# Substitutions in a minibinder for a MoaD/ThiS family protein

The target, a MoaD/ThiS family protein from a Candidatus Lokiarchaeota archaeon: MVEVKVKLLNLYRIKIGKKYLIYEGETVRDIVRQFIADYKDIIKPEFIEDGLFIDKNLIFVNGRDIDYLDKFDTKLKDGDEIMMSWPLNIGLA

The starting 92-residue minibinder: SKEEYIKKAEALAEELKARLEKVGVAPDEALDLMYIANNMIEAVKSGKGTPERVKAYLAVFETMAKQDGITDPEIYELGEKIKKTAIEGVLQ

Predicted structure:
Amino acid sequence: MVEVKVKLLNLYRIKIGKKYLIYEGETVRDIVRQFIADYKDIIKPEFIEDGLFIDKNLIFVNGRDIDYLDKFDTKLKDGDEIMMSWPLNIGLA
Amino acid sequence: SKEEYIKKAEALAEELKARLEKVGVAPDEALDLMYIANNMIEAVKSGKGTPERVKAYLAVFETMAKQDGITDPEIYELGEKIKKTAIEGVLQ
């Protein structure tokens, strides 16, 4: 179990009123489930499926999109930084 | 070719890095900005990227740059050029 900083971007920073949060977990999944549980009142239900974020939510570990890692199974190390972004350009195609 | 778009995007990223340094962006802020911008190139290299994802990376980049107080227009123009190049590469 490791401690990680979740850096809040854009609307998450505004709505929560913090620059970052501190969570402990082993994987991105552990962190995302804690974040969703804490902030379900401000997260739009359409961003969530089966207790996790849908693909349109961007999540980065040390600046890399988890799509290029192991997605929600990406393992974390002490000092890792997660960025979470509100889906700013949903519907672009 | 896909490799040509990757090389072009990497050259633009080097210009972006140099411009961030020239305008005096703090090293830790510049590093984070470059990490996000490099996802646009990773979208091409990985074969997993989409135009929508590349556009989203630029949106995150621009949000971070604005929060860091960056007003230099060339930084935003370089981000846009990387986005356009990466989208073309993804569509190969």

The target's site includes the hydrophobic L9, L58, F60, M83 and L88, the aromatic Y68, and charged residues such as K7, R13, R64, D65 and D67. The binder meets it with helices 2 and 3.

All structures and binding outcomes here come from computation, not experiment. Each design is compared with the template, the best design up to that point. Substitutions always refer to the binder.

## Helix 2 and the face toward L88

What does Y35L/N39A/E42D/T63I do to the starting design? It is predicted to destabilize the complex. In helix 2, A39 still touches the target's F60 but cannot make asparagine's hydrogen bonds to the backbone of G63 and D65. L35 trades target G63 for M83, while D42 keeps the salt bridge to R64 but loses Y68. The missing hydrogen bonds are a plausible cause, though no substitution is isolated.

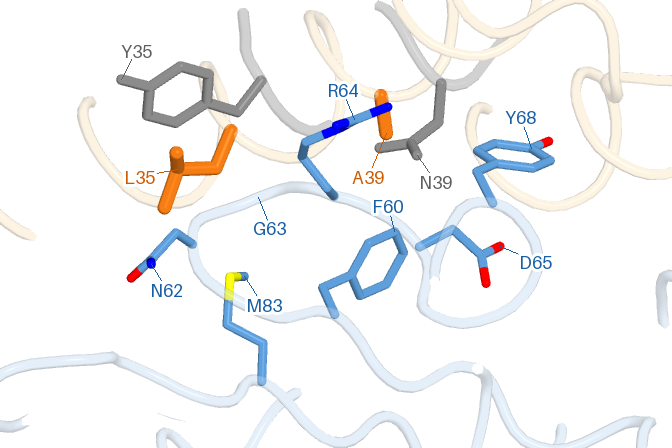
N39A and Y35L near target F60, G63, D65 and M83, with old side chains gray, new ones orange and target residues blue. The close-ups each come from a single predicted structure, whose polar contacts are dashed; the text goes by what most predictions agree on, which may be fewer bonds.

How does A59L, in helix 3, fare? The modelled interaction gets stronger, and this design becomes the template. Alanine touched only the target's L88, whereas leucine also reaches N89. The larger hydrophobic side chain probably covers this loop better, even though binder T63 eases away from target N10.

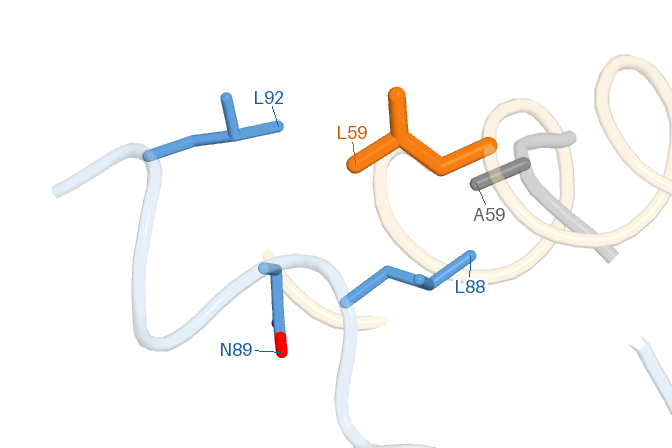
A59L beside target L88, N89 and L92.

What about T63I alone, one turn along? It is a predicted loss. Threonine only grazed the target's N10 and L88, and isoleucine now rests against N10. Added contact need not help: a hydrocarbon side chain may be a poor partner for that polar amide.

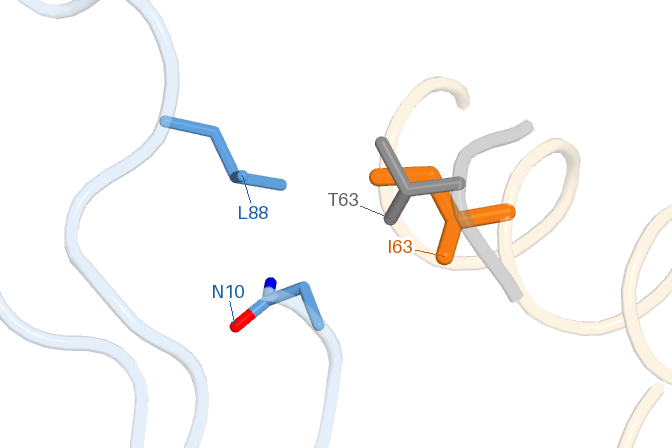
T63I beside target N10 and L88.

## Charged and polar side chains

What follows from E42N/A43L/R53N/Y57F? The design is far less likely to bind, by the model, which cannot place it reliably. In the template, E42 pairs with the target's R64, R53 pairs with D65 and D67, and Y57 hydrogen-bonds to D65 and Y68. Removing both charges and the tyrosine hydroxyl probably dismantles this network.

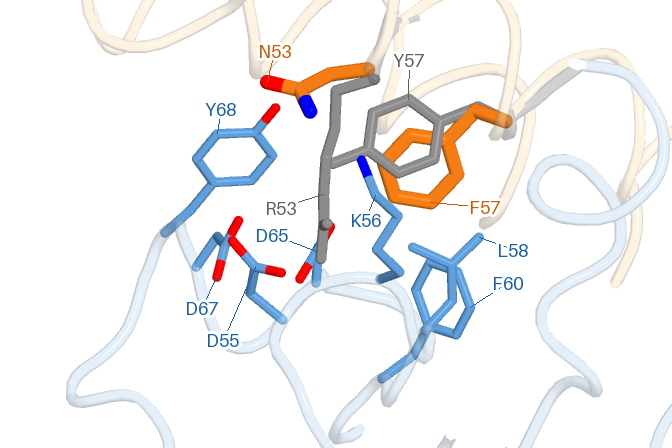
Y57F and R53N, laid onto the earlier design's pose, near target D55, D65, D67 and Y68.

How does R53K/T63S/Q67E/D68Y compare? It is a predicted gain and becomes the template. K53 keeps arginine's salt bridges and its hydrogen bond to the target's D55 backbone, and adds contact with L58. E67 forms a salt bridge with target R13, which neutral glutamine could not. S63 and the binder's new Y68 only skim the target. The added charge pair is an appealing explanation, but the credit belongs to the group.

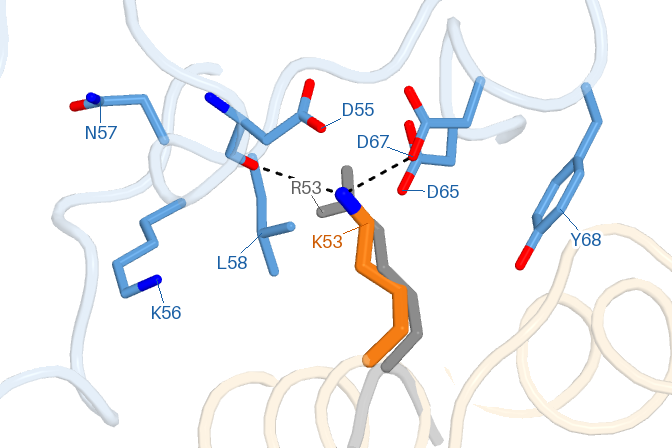
R53K among target D55, L58, D65 and D67.

What is the effect of D32S/E42A/A43V/L59I? It is predicted to destabilize the complex severely, leaving no trustworthy pose. The acids that paired with the target's K7 and R64 are gone, and the leucine against L88 and N89 changes shape. Easing any repulsion between binder D32 and target E81 seems too little compensation.

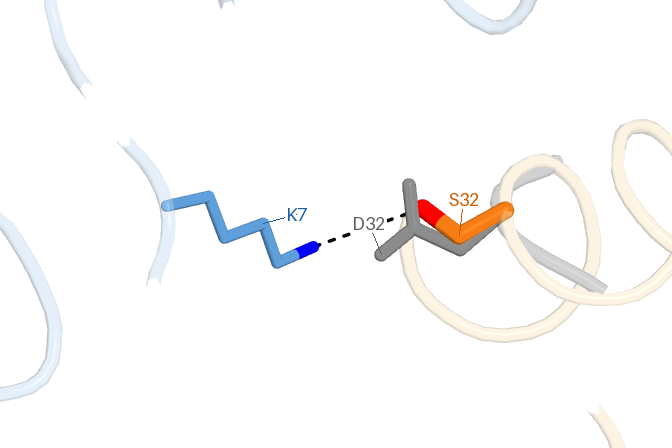
D32S beside target K7.

## Around F60 and M83

Does I36F, in helix 2, change the outlook? It is predicted to be harmless but no real improvement, so the template keeps isoleucine. Phenylalanine retains the target's F60 and also reaches L9 and M83. This hydrophobic patch appears to have room for a ring without rewarding it.

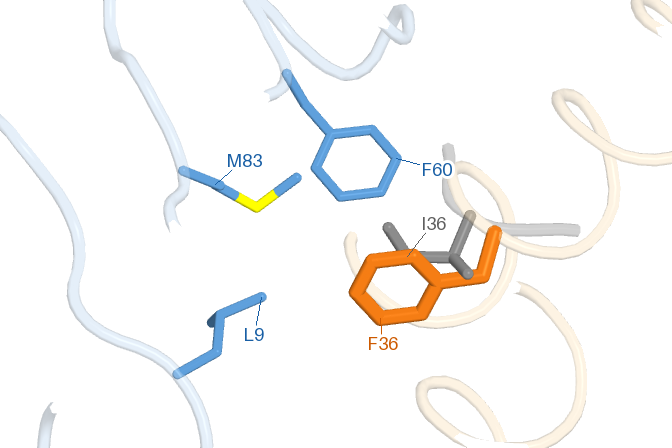
I36F near target L9, F60 and M83.

Where does N39Y/E52R/K53R/S63E lead? To a large predicted loss, with no dependable placement on the target. Arginine already served at position 53 in earlier templates, so suspicion falls on the other substitutions. In particular, bulky Y39 replaces the amide that bonded to the target's G63 and D65 backbone.

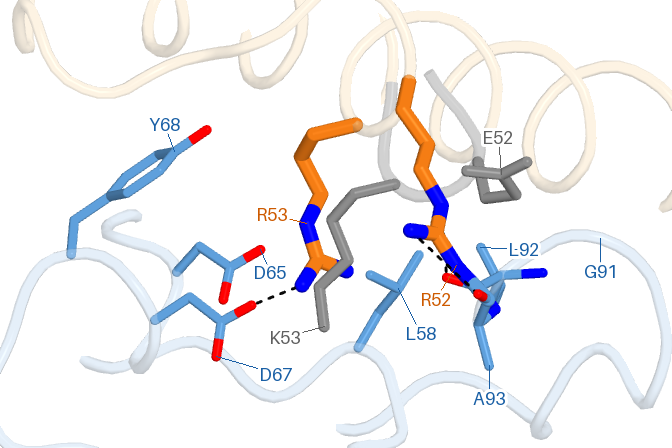
K53R and E52R near target D65, D67, L92 and A93.

And D32L/A43P/A56E/L59K? The modelled interaction gets much weaker, and the binder shifts position. L32 touches the target's L9 in place of pairing with K7, K59 lets go of L88 and N89, and K53 loses D55 and L58. Proline at 43 may also strain helix 2, since it cannot donate a backbone hydrogen bond.

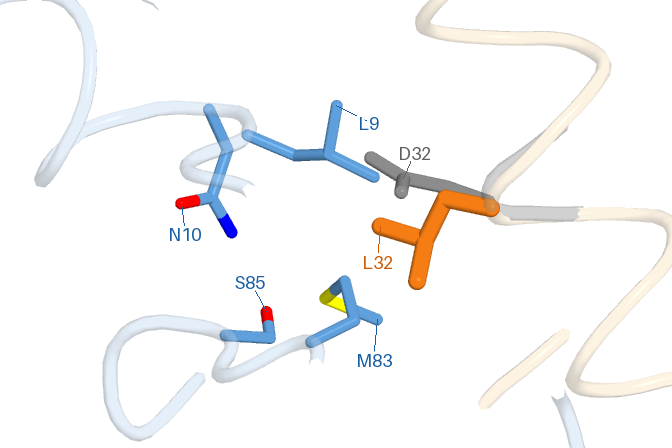
D32L near target L9 and M83, with the old binder laid onto the new pose.

What happens with I36V? The design is less likely to bind, by the model. Valine, one carbon shorter, loses the target's F60 and only brushes G63 and M83. Since both isoleucine and phenylalanine touch F60, position 36 seems to need enough length to reach that ring.

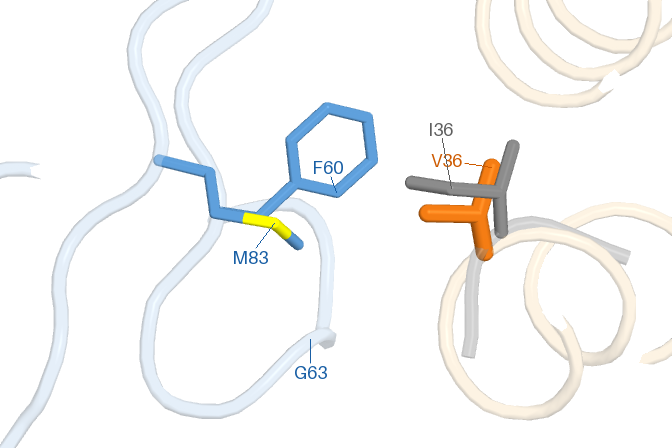
I36V near target F60, G63 and M83.

## Around D65, D67 and Y68

How is Y35H/G49W/Y57W/M64L received? It is predicted to be very harmful. W57 keeps a hydrogen bond to the target's D65 but loses the one to Y68, along with the L58 contact. L64 draws back from target L9, and H35 loses N62. W49 gains contacts with target D67 and Y68, but apparently does not make up for the disturbance.

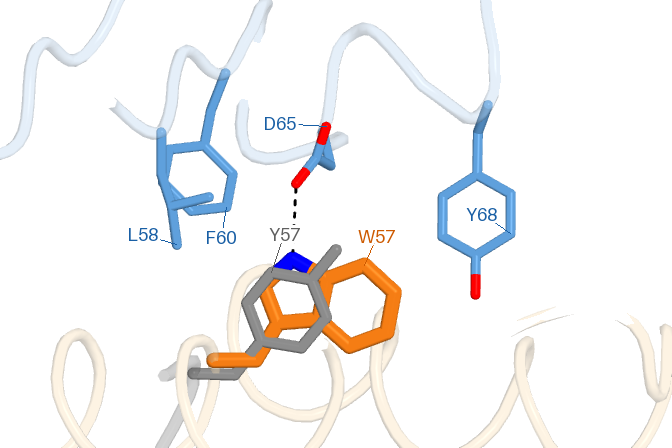
Y57W among target L58, F60, D65 and Y68.

What does N39V/K53L/V60T/Y68L bring? The design is much less likely to bind, by the model, and its pose is uncertain. V39 has no side-chain group to bond with the target's backbone, and L53 offers no charge to D65 and D67. Leaving these polar groups unpartnered is probably costly, though the other substitutions may contribute.

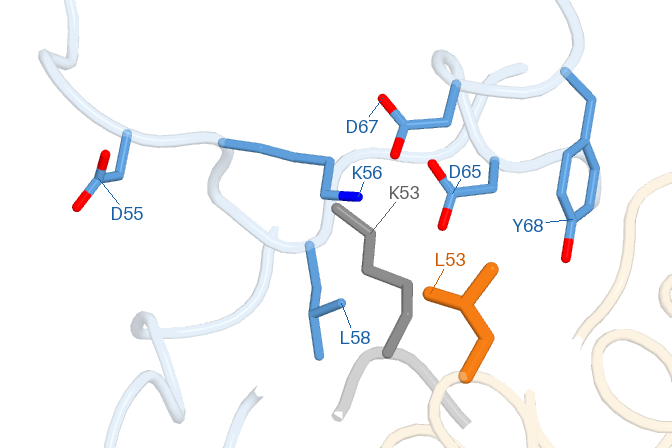
K53L near target D55, L58, D65 and D67.

What comes of E42A/E52W/K53Y/E67D? The predicted loss is large. A42 gives up the salt bridge to the target's R64, and Y53 offers a hydrogen bond to D67 where lysine paired with both D65 and D67. The binder's D67 still pairs with target R13, and W52 finds K56 and I90. New aromatic contacts seem a poor exchange for the lost charge pairs.

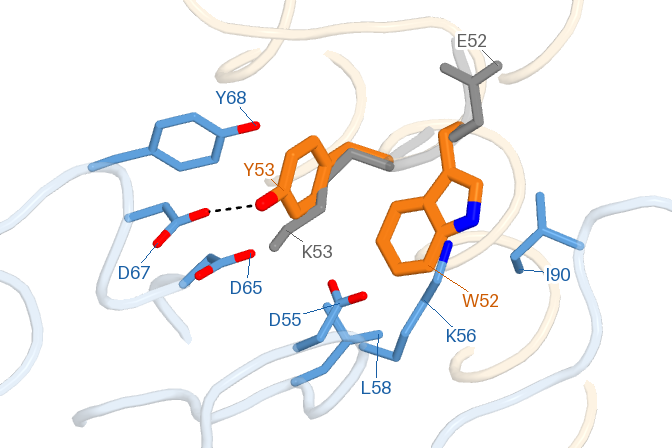
K53Y and E52W near target K56, D65, D67 and I90.

## The loop from N62 to D65 and its neighbors

What does Y35Q do in helix 2? It is predicted to stabilize the complex and is carried into the template. Tyrosine lay against the target's N62 and G63. Glutamine keeps the G63 contact and hydrogen-bonds to the N62 backbone, while binder I36 gains contact with M83. A flexible amide probably suits the exposed backbone of this loop better than a ring does.

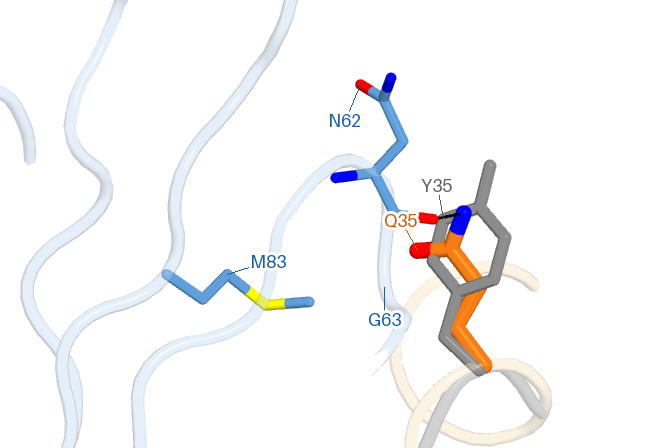
Y35Q near target N62, G63 and M83.

How does Q35S/Y57H/S63H/E67W perform? The modelled interaction becomes far weaker. The shorter S35 loses the hydrogen bond to the target's N62, and H57 loses both the L58 contact and the bond to Y68. W67 leans on target R13 but cannot form a salt bridge. Each may matter, as may the larger H63 against N10.

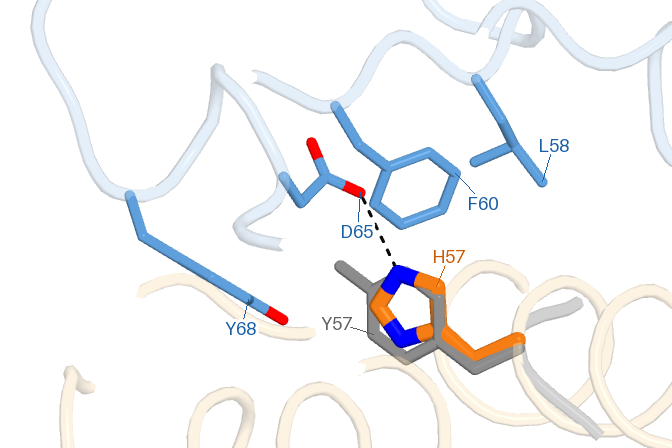
Y57H among target L58, F60, D65 and Y68.

What is the result of E42I/A43R/E52S/S63D? It is predicted to be strongly harmful. I42 touches the target's R64 without balancing its charge, S52 loses the backbone hydrogen bond to N89, and D63 presses against N10. Yet R43 gains a salt bridge to target D67 and hydrogen bonds to Y68, so the contacts do not fully explain the size of the loss.

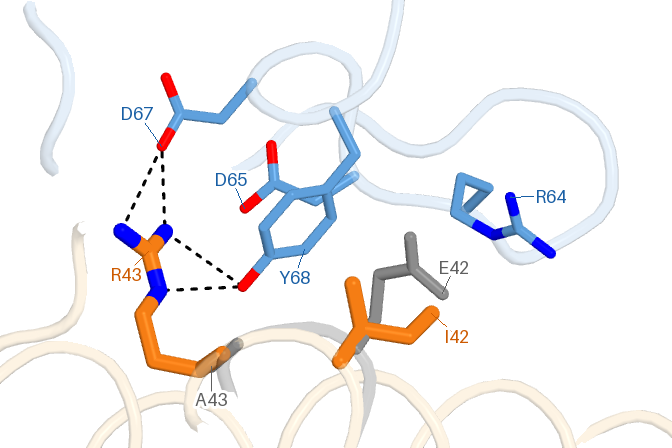
E42I and A43R near target R64, D65, D67 and Y68.

## What the target asks of a binder

The best design carries Y35Q/R53K/A59L/T63S/Q67E/D68Y. It has a confidently modelled interface and is predicted to be far more likely to bind than the start.

Its sequence: SKEEYIKKAEALAEELKARLEKVGVAPDEALDLMQIANNMIEAVKSGKGTPEKVKAYLLVFESMAKEYGITDPEIYELGEKIKKTAIEGVLQ

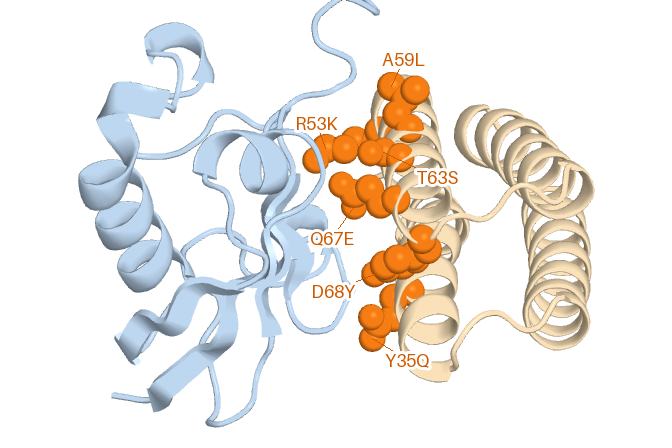
The whole final complex, with the target pale blue, the binder pale orange and side chains that differ from the start as orange spheres.

Single substitutions give the clearest guidance. The predictions favor leucine over alanine at binder position 59, against the target's L88 and N89. They favor glutamine over tyrosine at 35, bonded to the N62 backbone, and a hydrophobic side chain at 36 long enough to reach F60.

The remaining preferences rest on grouped substitutions and are less certain. The predictions favor lysine or arginine at binder position 53 for the target's D65 and D67, and acids at 32, 42 and 67 for K7, R64 and R13. They also favor keeping the binder's N39, bonded to the G63 and D65 backbone, and its Y57, whose ring meets L58 and F60 while its hydroxyl engages D65 and Y68.

The models argue against shortening position 36 to valine, putting anything larger than serine or threonine at 63 beside the target's N10, and trading salt bridges or hydrogen bonds for extra hydrophobic contact.